Q: The target is methylated-DNA--protein-cysteine methyltransferase from Rhodospirillales: MPRLTINTPVGLLTIVERGCAIKKICWSTSQKNEKTKLLLGAQKELENYFEGKLTRFTVPINPYGTSFQRKVWNSMAEIPFGKTATYGQIASTLHTSPRAVGNACSKNPLPIIIPCHRVIGGNGALNGYTGGKGLKTKLFLINHENNS

The starting design is an 87-residue minibinder: MELEFTREELRRYFNNFLSIILSILAEQAKNVKSEEDMKQFEENAKESAEQFKEQVREVMDDEEDIKFIFKKADREFEEFMKRVKKQ

Predicted complex (target, then binder):
Amino acid sequence: MPRLTINTPVGLLTIVERGCAIKKICWSTSQKNEKTKLLLGAQKELENYFEGKLTRFTVPINPYGTSFQRKVWNSMAEIPFGKTATYGQIASTLHTSPRAVGNACSKNPLPIIIPCHRVIGGNGALNGYTGGKGLKTKLFLINHENNS
Amino acid sequence: MELEFTREELRRYFNNFLSIILSILAEQAKNVKSEEDMKQFEENAKESAEQFKEQVREVMDDEEDIKFIFKKADREFEEFMKRVKKQ
Repeated sequence: MPRLTINTPVGLLTIVERGCAIKKICWSTSQKNEKTKLLLGAQKELENYFEGKLTRFTVPINPYGTSFQRKVWNSMAEIPFGKTATYGQIASTLHTSPRAVGNACSKNPLPIIIPCHRVIGGNGALNGYTGGKGLKTKLFLINHENNS
Repeated sequence: MELEFTREELRRYFNNFLSIILSILAEQAKNVKSEEDMKQFEENAKESAEQFKEQVREVMDDEEDIKFIFKKADREFEEFMKRVKKQ
């Protein structure tokens, strides 16, 4: 699978392509980098996002997951740049529990592009972040979007 | 470049996050109709303040920075609750 490591304000990310779509973003480096048209397009959109020039990703994605996980990830993808939603709000929309939504959020294979950092508790809890530097990365992304 | 925050950046990030929490609580306050609702809302706001402080301790290591953020949060929550009760 073609891969490209990029340098971002939240650290080194490796973008993984499968077929005609982005499959995964990893919080690691790859020694085998390939500059496919799709990976360069994803790199450009992520660069524009961190520069405050992009509020909606258009690169094709194909995250692997259960039917339920994909429903949660699709609902998160609808949260606008600079806005937040609660786990309870998503759970109500999907007729499930906030705990089930949180579990699916923690398994997001495409951090940043699928904006799990925009989901917080109804009491304002950050509730964790599985990538990067954990809550520090979540705080950074929330603040980045509010200052753009 | 690796993600690294100065002490001032972390203070700013938590101040902004506190504002987000208070906005969530302000929206919930619109549903407070009775004295029973107000008592429940006060308990919910106290839980939100405690959760905020727990998250500050999870992210920050410097006790002077933590004390500074906690003092500011206590003031902001107190002032917020005064505004809600004034309604």

Where does it sit?

A: Its first two helices and N-terminal loop cover the target's Ile120–Asn127 loop and the helix running from Leu135 to Asn147. All structures and outcomes here are computed estimates, untested by experiment.

Q: The first round is E58K. Glu58, in the binder's second helix, rests against target Leu135. True or false: this would favor binding.

A: False; predicted binding is about the same, so Glu58 stays. Lysine also rests on Leu135, suggesting that the contact uses the side chain's carbon stem, whatever its charge.

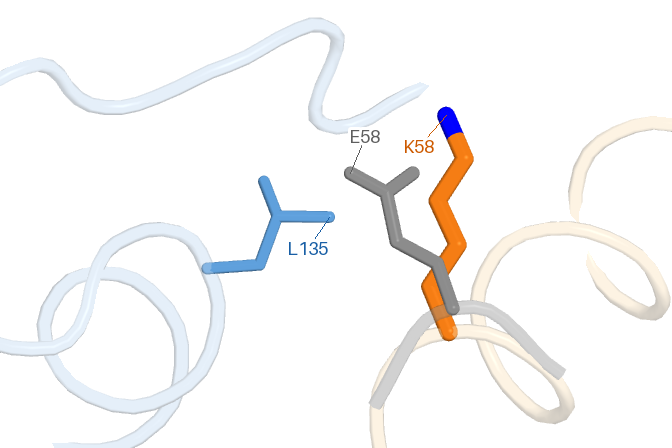
E58K beside target Leu135, with the old side chain gray, the new one orange and target residues blue. Dashes in these pictures mark polar contacts in a single prediction; the text goes by what most predictions agree on, which may be fewer bonds.

Q: Binder loop residue Glu2 forms a salt bridge with target Lys133, and Gln51, in the second helix, touches target Ala125. Is E2S with Q51V expected to keep, gain or lose binding?

A: It is likely to gain, and becomes the working design. Ser2 has no steady contact, while Val51 keeps Ala125. Binder Glu47 and Gln55 gain hydrogen bonds to target Asn123 and the Gly124 backbone, respectively. Compact valine may let the helix settle against that loop, but neither mutation can be credited alone.

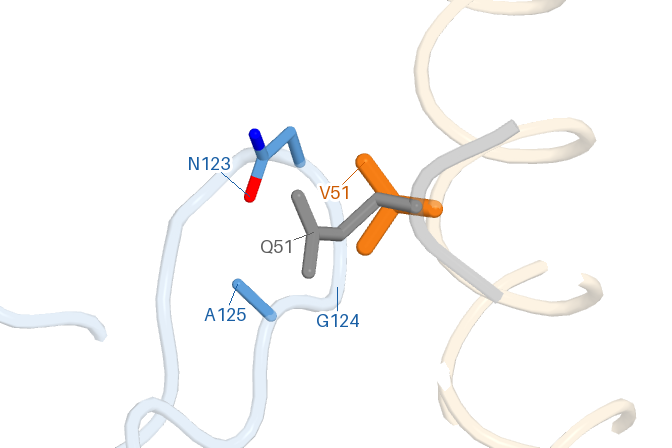
Q51V near target Asn123, Gly124 and Ala125.

Q: Binder loop residue Glu4 now pairs with target Lys133, and Ile20, in the first helix, grazes target Thr84, Ile120, Ile142 and Asn146. Should E4I with I20F go into affinity maturation?

A: No; predicted binding falls sharply, and no reliable pose emerges. Losing the salt bridge or crowding in a ring could each be responsible.

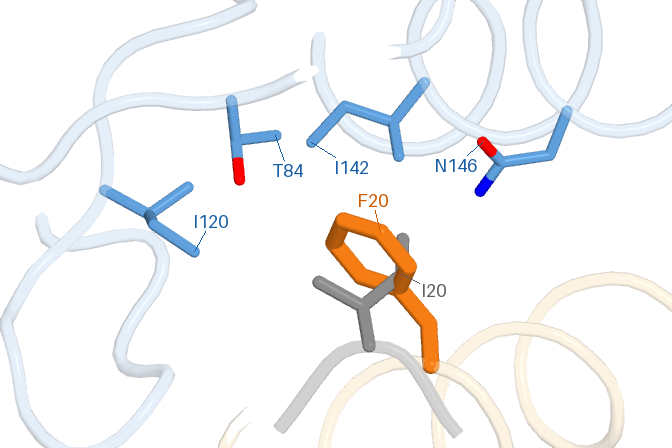
I20F among target Thr84, Ile120, Ile142 and Asn146.

Q: Arg83, in the binder's third helix, has no lasting target contact. How does R83K affect the bound state?

A: The modelled bound state is essentially unaltered, and Arg83 stays. Lysine keeps the charge and likewise sits off the interface.

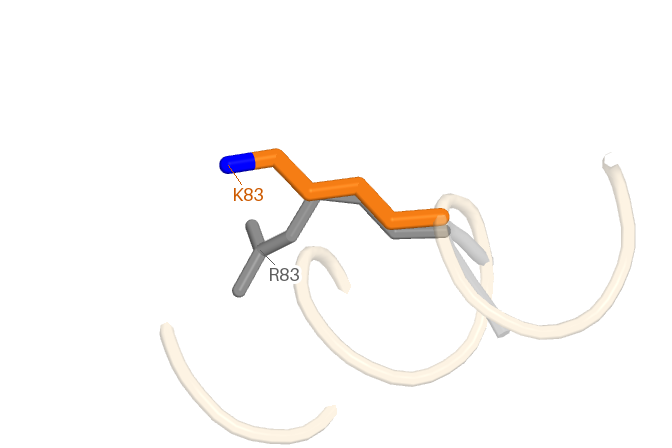
R83K, with no target residue close enough to draw.

Q: Phe41, in the binder's second helix, also lacks a steady target contact. True or false: F41A would favor binding.

A: True, by prediction, and it joins the working design. Ala41 stays off the target too, though binder Glu47 now packs against target Asn123. Removing the ring may shift the helices, but the contacts don't establish why it helps.

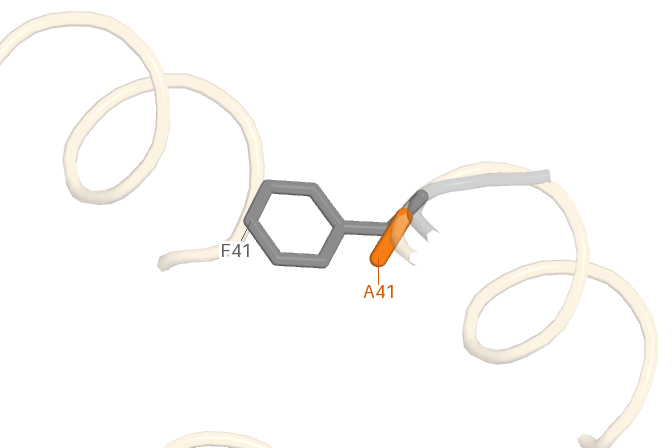
F41A, with no target residue within drawing range.

Q: Phe5, in the binder's opening loop, lies against target Lys136 and Phe140. Should we expect F5Y to keep, gain or lose binding?

A: It is likely to lose, so Phe5 remains. Tyrosine keeps both partners, and binder Leu3 picks up target Gly11. The hydroxyl may suit this greasy patch poorly, though no lost contact explains the result.

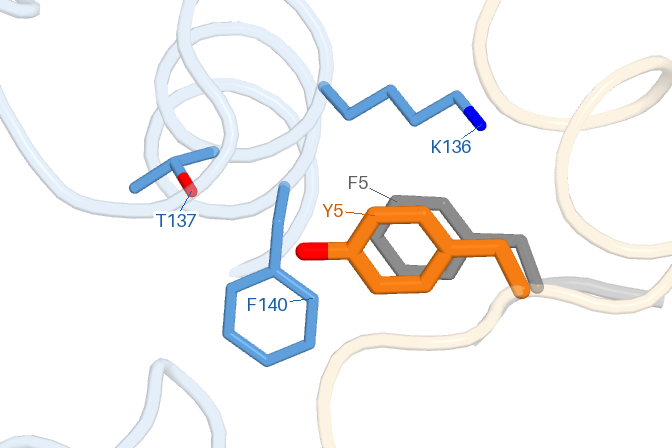
F5Y beside target Lys136, Thr137 and Phe140.

Q: Gln28, in the binder's first helix, hydrogen-bonds to the target's Gly122 backbone, and Val51 touches target Ala125. Are Q28W and V51T worth taking forward together?

A: No; they are predicted to undermine binding. Trp28 finds no steady contact, while Thr51 keeps Ala125 and hydrogen-bonds to target Asn123. The lost backbone bond is a plausible cause, but the two effects can't be separated.

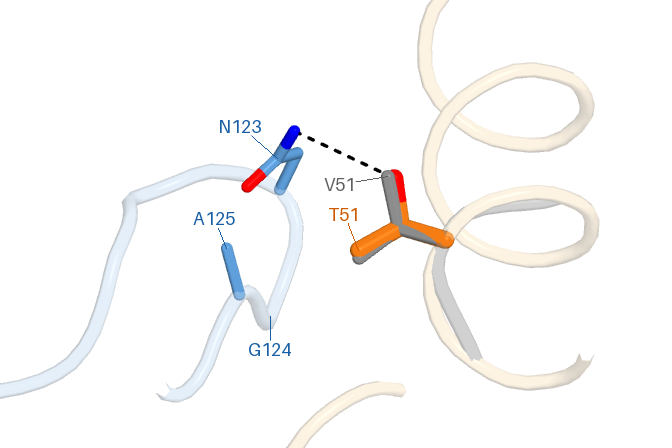
V51T near target Asn123, Gly124 and Ala125.

Q: Asn16, in the binder's first helix, hydrogen-bonds to target Asn143. What does N16R do to the bound state?

A: It is predicted to destabilise it, so Asn16 stays. Arginine still touches Asn143, but its hydrogen bond moves to target Asn147. The short amide probably matches Asn143 better than a long, flexible chain does.

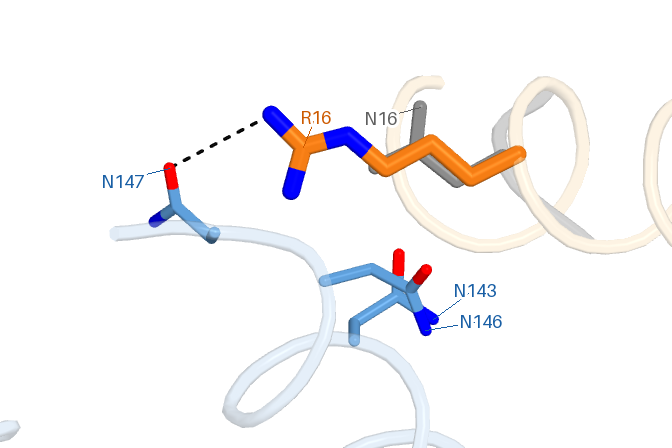
N16R with target Asn143, Asn146 and Asn147.

Q: Gln55, in the binder's second helix, hydrogen-bonds to the backbone of target Gly124 and Leu126 and packs against Ala125 and Leu126. True or false: Q55F would favor binding.

A: False; predicted binding is far weaker, and Gln55 stays. The ring meets target Leu126, Leu135 and Leu139 but cannot make those hydrogen bonds. Binder Leu3 gains target Lys136, while Phe5 loses it, and binder Glu58 and Val59 lose Leu135. Hydrophobic bulk apparently cannot replace an amide that satisfies exposed backbone.

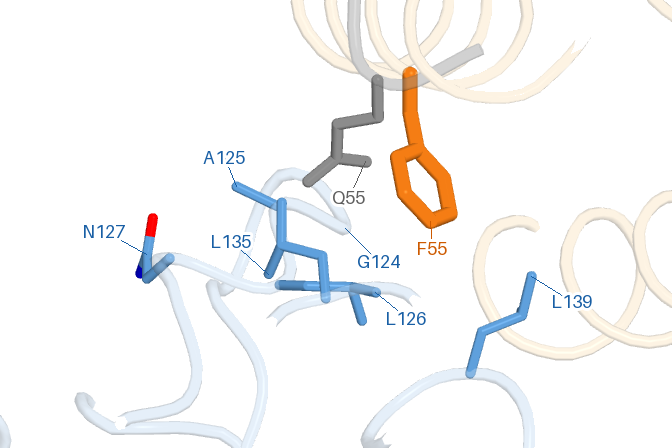
Q55F beside the target's Gly124–Asn127 stretch, Leu135 and Leu139.

Q: Phe17, in the binder's first helix, contacts target Leu126 and Leu139, while Glu47 touches and hydrogen-bonds to target Asn123. Is F17Y with E47D expected to keep, gain or lose binding?

A: It is likely to keep it, and neither mutation is adopted. Asp47 retains the Asn123 contacts. Tyr17 keeps both leucines and hydrogen-bonds to the target's Gly124 backbone, but binder Gln55 loses its own bond there and its Ala125 contact. One bond may simply replace another.

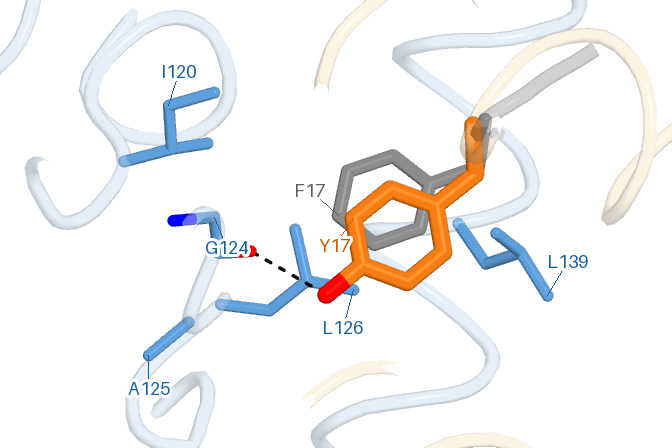
F17Y among target Ile120, Gly124, Ala125, Leu126 and Leu139.

Q: Binder Ile20 only brushes target Thr84, Ile120, Ile142 and Asn146. Should I20M go into affinity maturation?

A: No; it lowers predicted binding. Methionine packs against Thr84 and Ile142, but binder Ile24 loses target Gly122. There may be little room for a larger shape here, which would also fit the variant containing I20F.

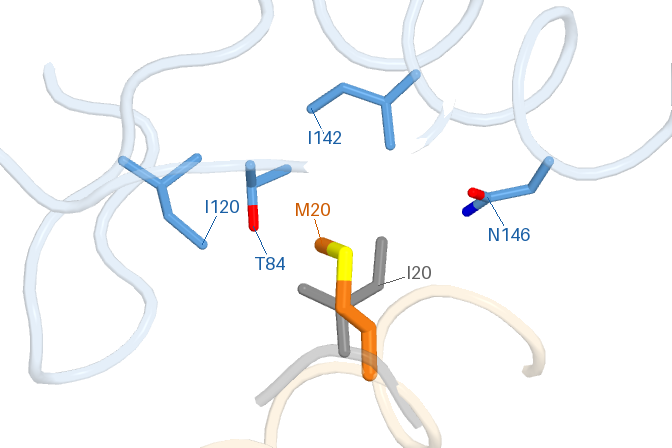
I20M among target Thr84, Ile120, Ile142 and Asn146.

Q: Val59, in the binder's second helix, sits against target Leu135 and Lys136. How would you characterise V59N's effect on the bound state?

A: The modelled complex is destabilised, so Val59 stays. Asparagine hardly reaches either residue, and binder Glu58 loses Leu135. A polar amide seems ill suited to leucine and the carbon stem of lysine.

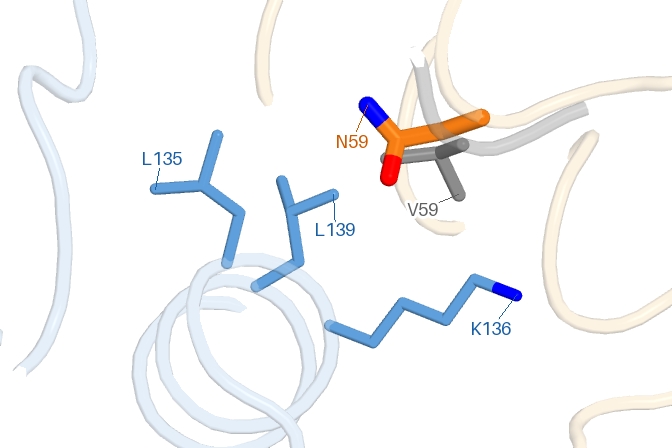
V59N near target Leu135, Lys136 and Leu139.

Q: The binder's N-terminal Met1 makes a backbone hydrogen bond to target Asn7. True or false: M1L would favor binding.

A: False; predicted binding hardly moves, and Met1 stays. Leu1 lacks that bond and just grazes target Lys133, while binder Ile20 gains target Thr84. The terminus is probably too mobile to matter much.

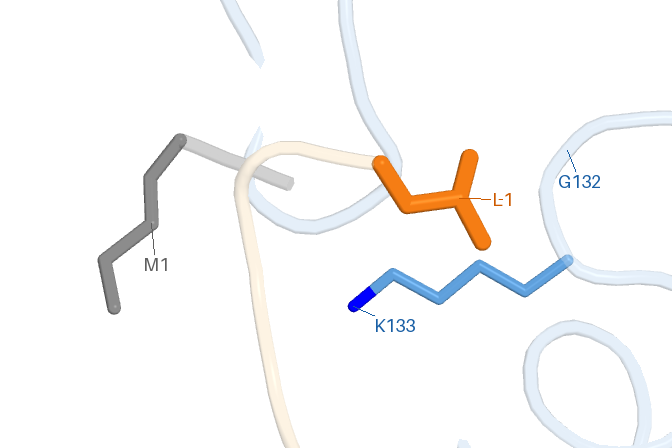
M1L near target Gly132 and Lys133, with the old binder laid onto the new pose.

Q: Arg12, in the binder's first helix, skims target Asn143 and Asn147, and Glu47 touches and hydrogen-bonds to target Asn123. Do you expect R12K with E47D to keep, gain or lose binding?

A: It is likely to keep it, leaving the working design unchanged. Lys12 is equally peripheral, and Asp47 holds the hydrogen bond without the packing. Both mutations preserve charge, which may explain the tolerance.

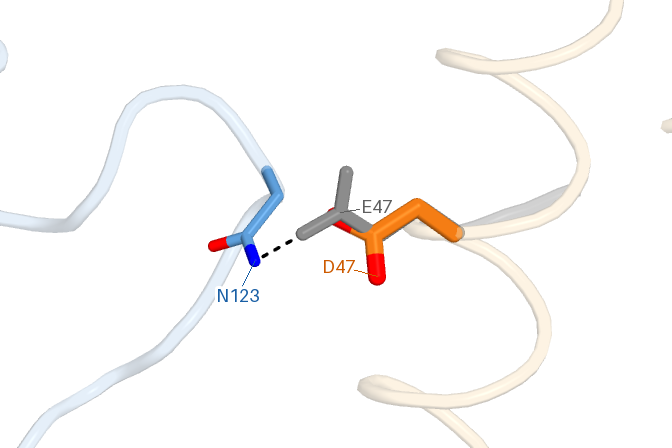
E47D beside target Asn123.

Q: Binder Phe17 lies against target Leu126 and Leu139. Should F17L be taken forward?

A: Yes; it boosts predicted binding and enters the working design. Leucine keeps only Leu126, and binder Tyr13 loses target Phe140. However, binder Leu3, Ile24 and Val51 gain target Lys136, Thr86 and Asn123, respectively. Aromatic rings are tolerated here, but a smaller hydrophobic group may let the surrounding surfaces close in.

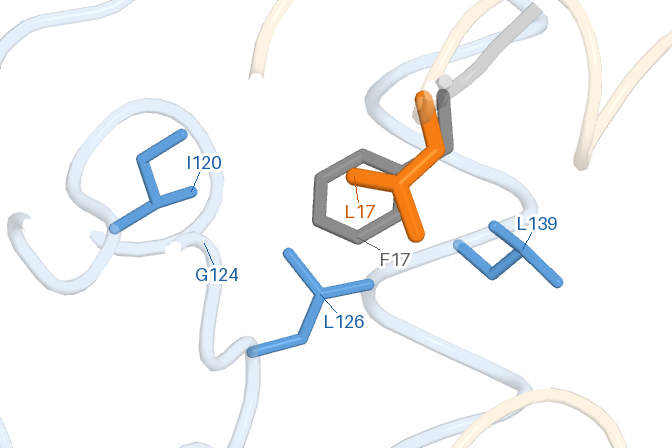
F17L among target Ile120, Gly124, Leu126 and Leu139.

Q: Ala73 and Glu79, in the binder's third helix, have no steady target contacts. How does A73G with E79K affect the bound state?

A: It is predicted to be about the same, and neither is kept. Both new residues remain off the interface, probably explaining the indifference.

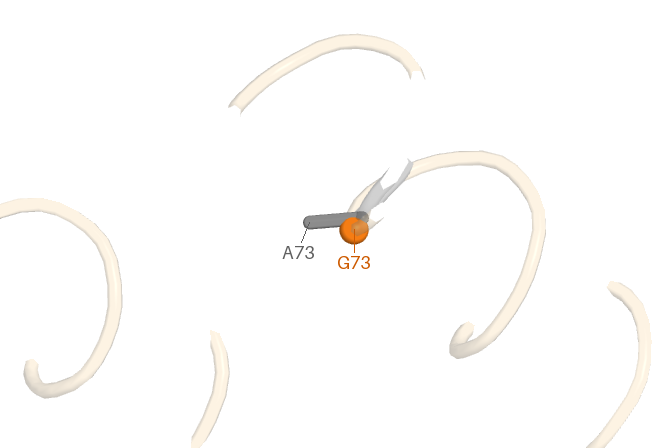
A73G, with no target residue near enough to draw.

Q: Binder Glu47 packs against and hydrogen-bonds to target Asn123. True or false: E47Q would favor binding.

A: False; predicted binding is about level, so Glu47 stays. Glutamine keeps the packing without the hydrogen bond, suggesting that neither the bond nor the charge is essential.

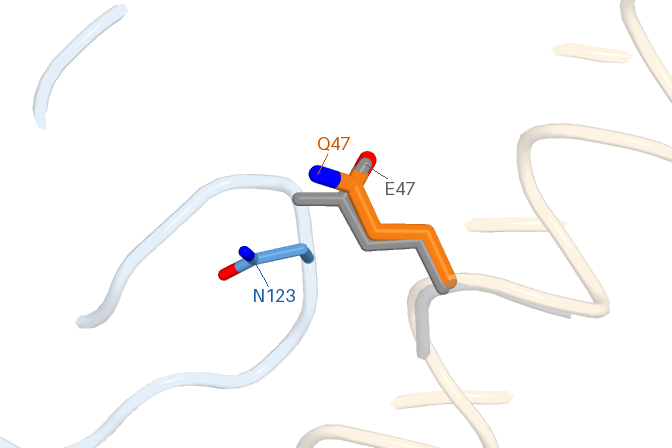
E47Q beside target Asn123.

Q: Which design comes out best overall?

A: The one carrying E2S, F17L, F41A and Q51V, with a confidently modelled interface and far better predicted binding than the start: MSLEFTREELRRYFNNLLSIILSILAEQAKNVKSEEDMKQAEENAKESAEVFKEQVREVMDDEEDIKFIFKKADREFEEFMKRVKKQ

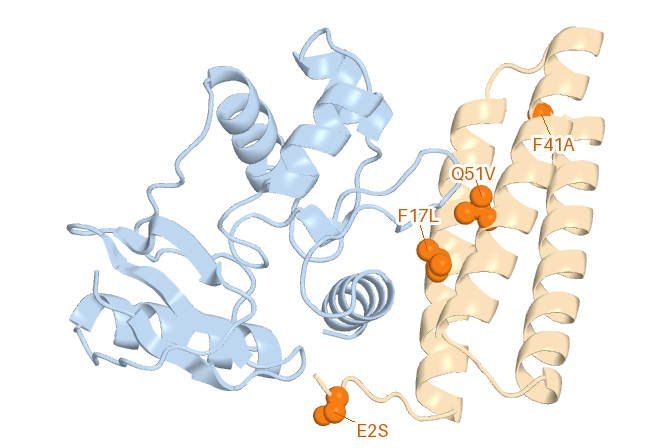
The final complex, with the target pale blue, the binder pale orange and side chains that differ from the start as orange spheres.

Q: What does this target want from a binder?

A: The predictions favor polar amides at the target's exposed polar groups: binder Gln55 for the Gly124 and Leu126 backbone, Asn16 for Asn143 and, less certainly, Gln28 for the Gly122 backbone. Binder Ser48 also bonds to the target's Asn123 backbone, though it is never varied.

Between these, they favor modest hydrophobic side chains: binder Leu17 on target Leu126, Val59 on Leu135 and Lys136, Ile20 near Ile142, and possibly Val51 on Ala125. Binder Phe5 covers target Lys136 and Phe140, with the unvaried Leu3, Tyr13, Phe14, Ile21 and Ile24 completing the packing. Off the interface, alanine is preferred to phenylalanine at binder position 41, while positions 47 and 58 and the third-helix sites tried look tolerant.

The predictions disfavor a ring in place of Gln55, more polar residues at 5 or 59, and longer side chains at 16 or 20. Here an added contact can cost a more useful one nearby.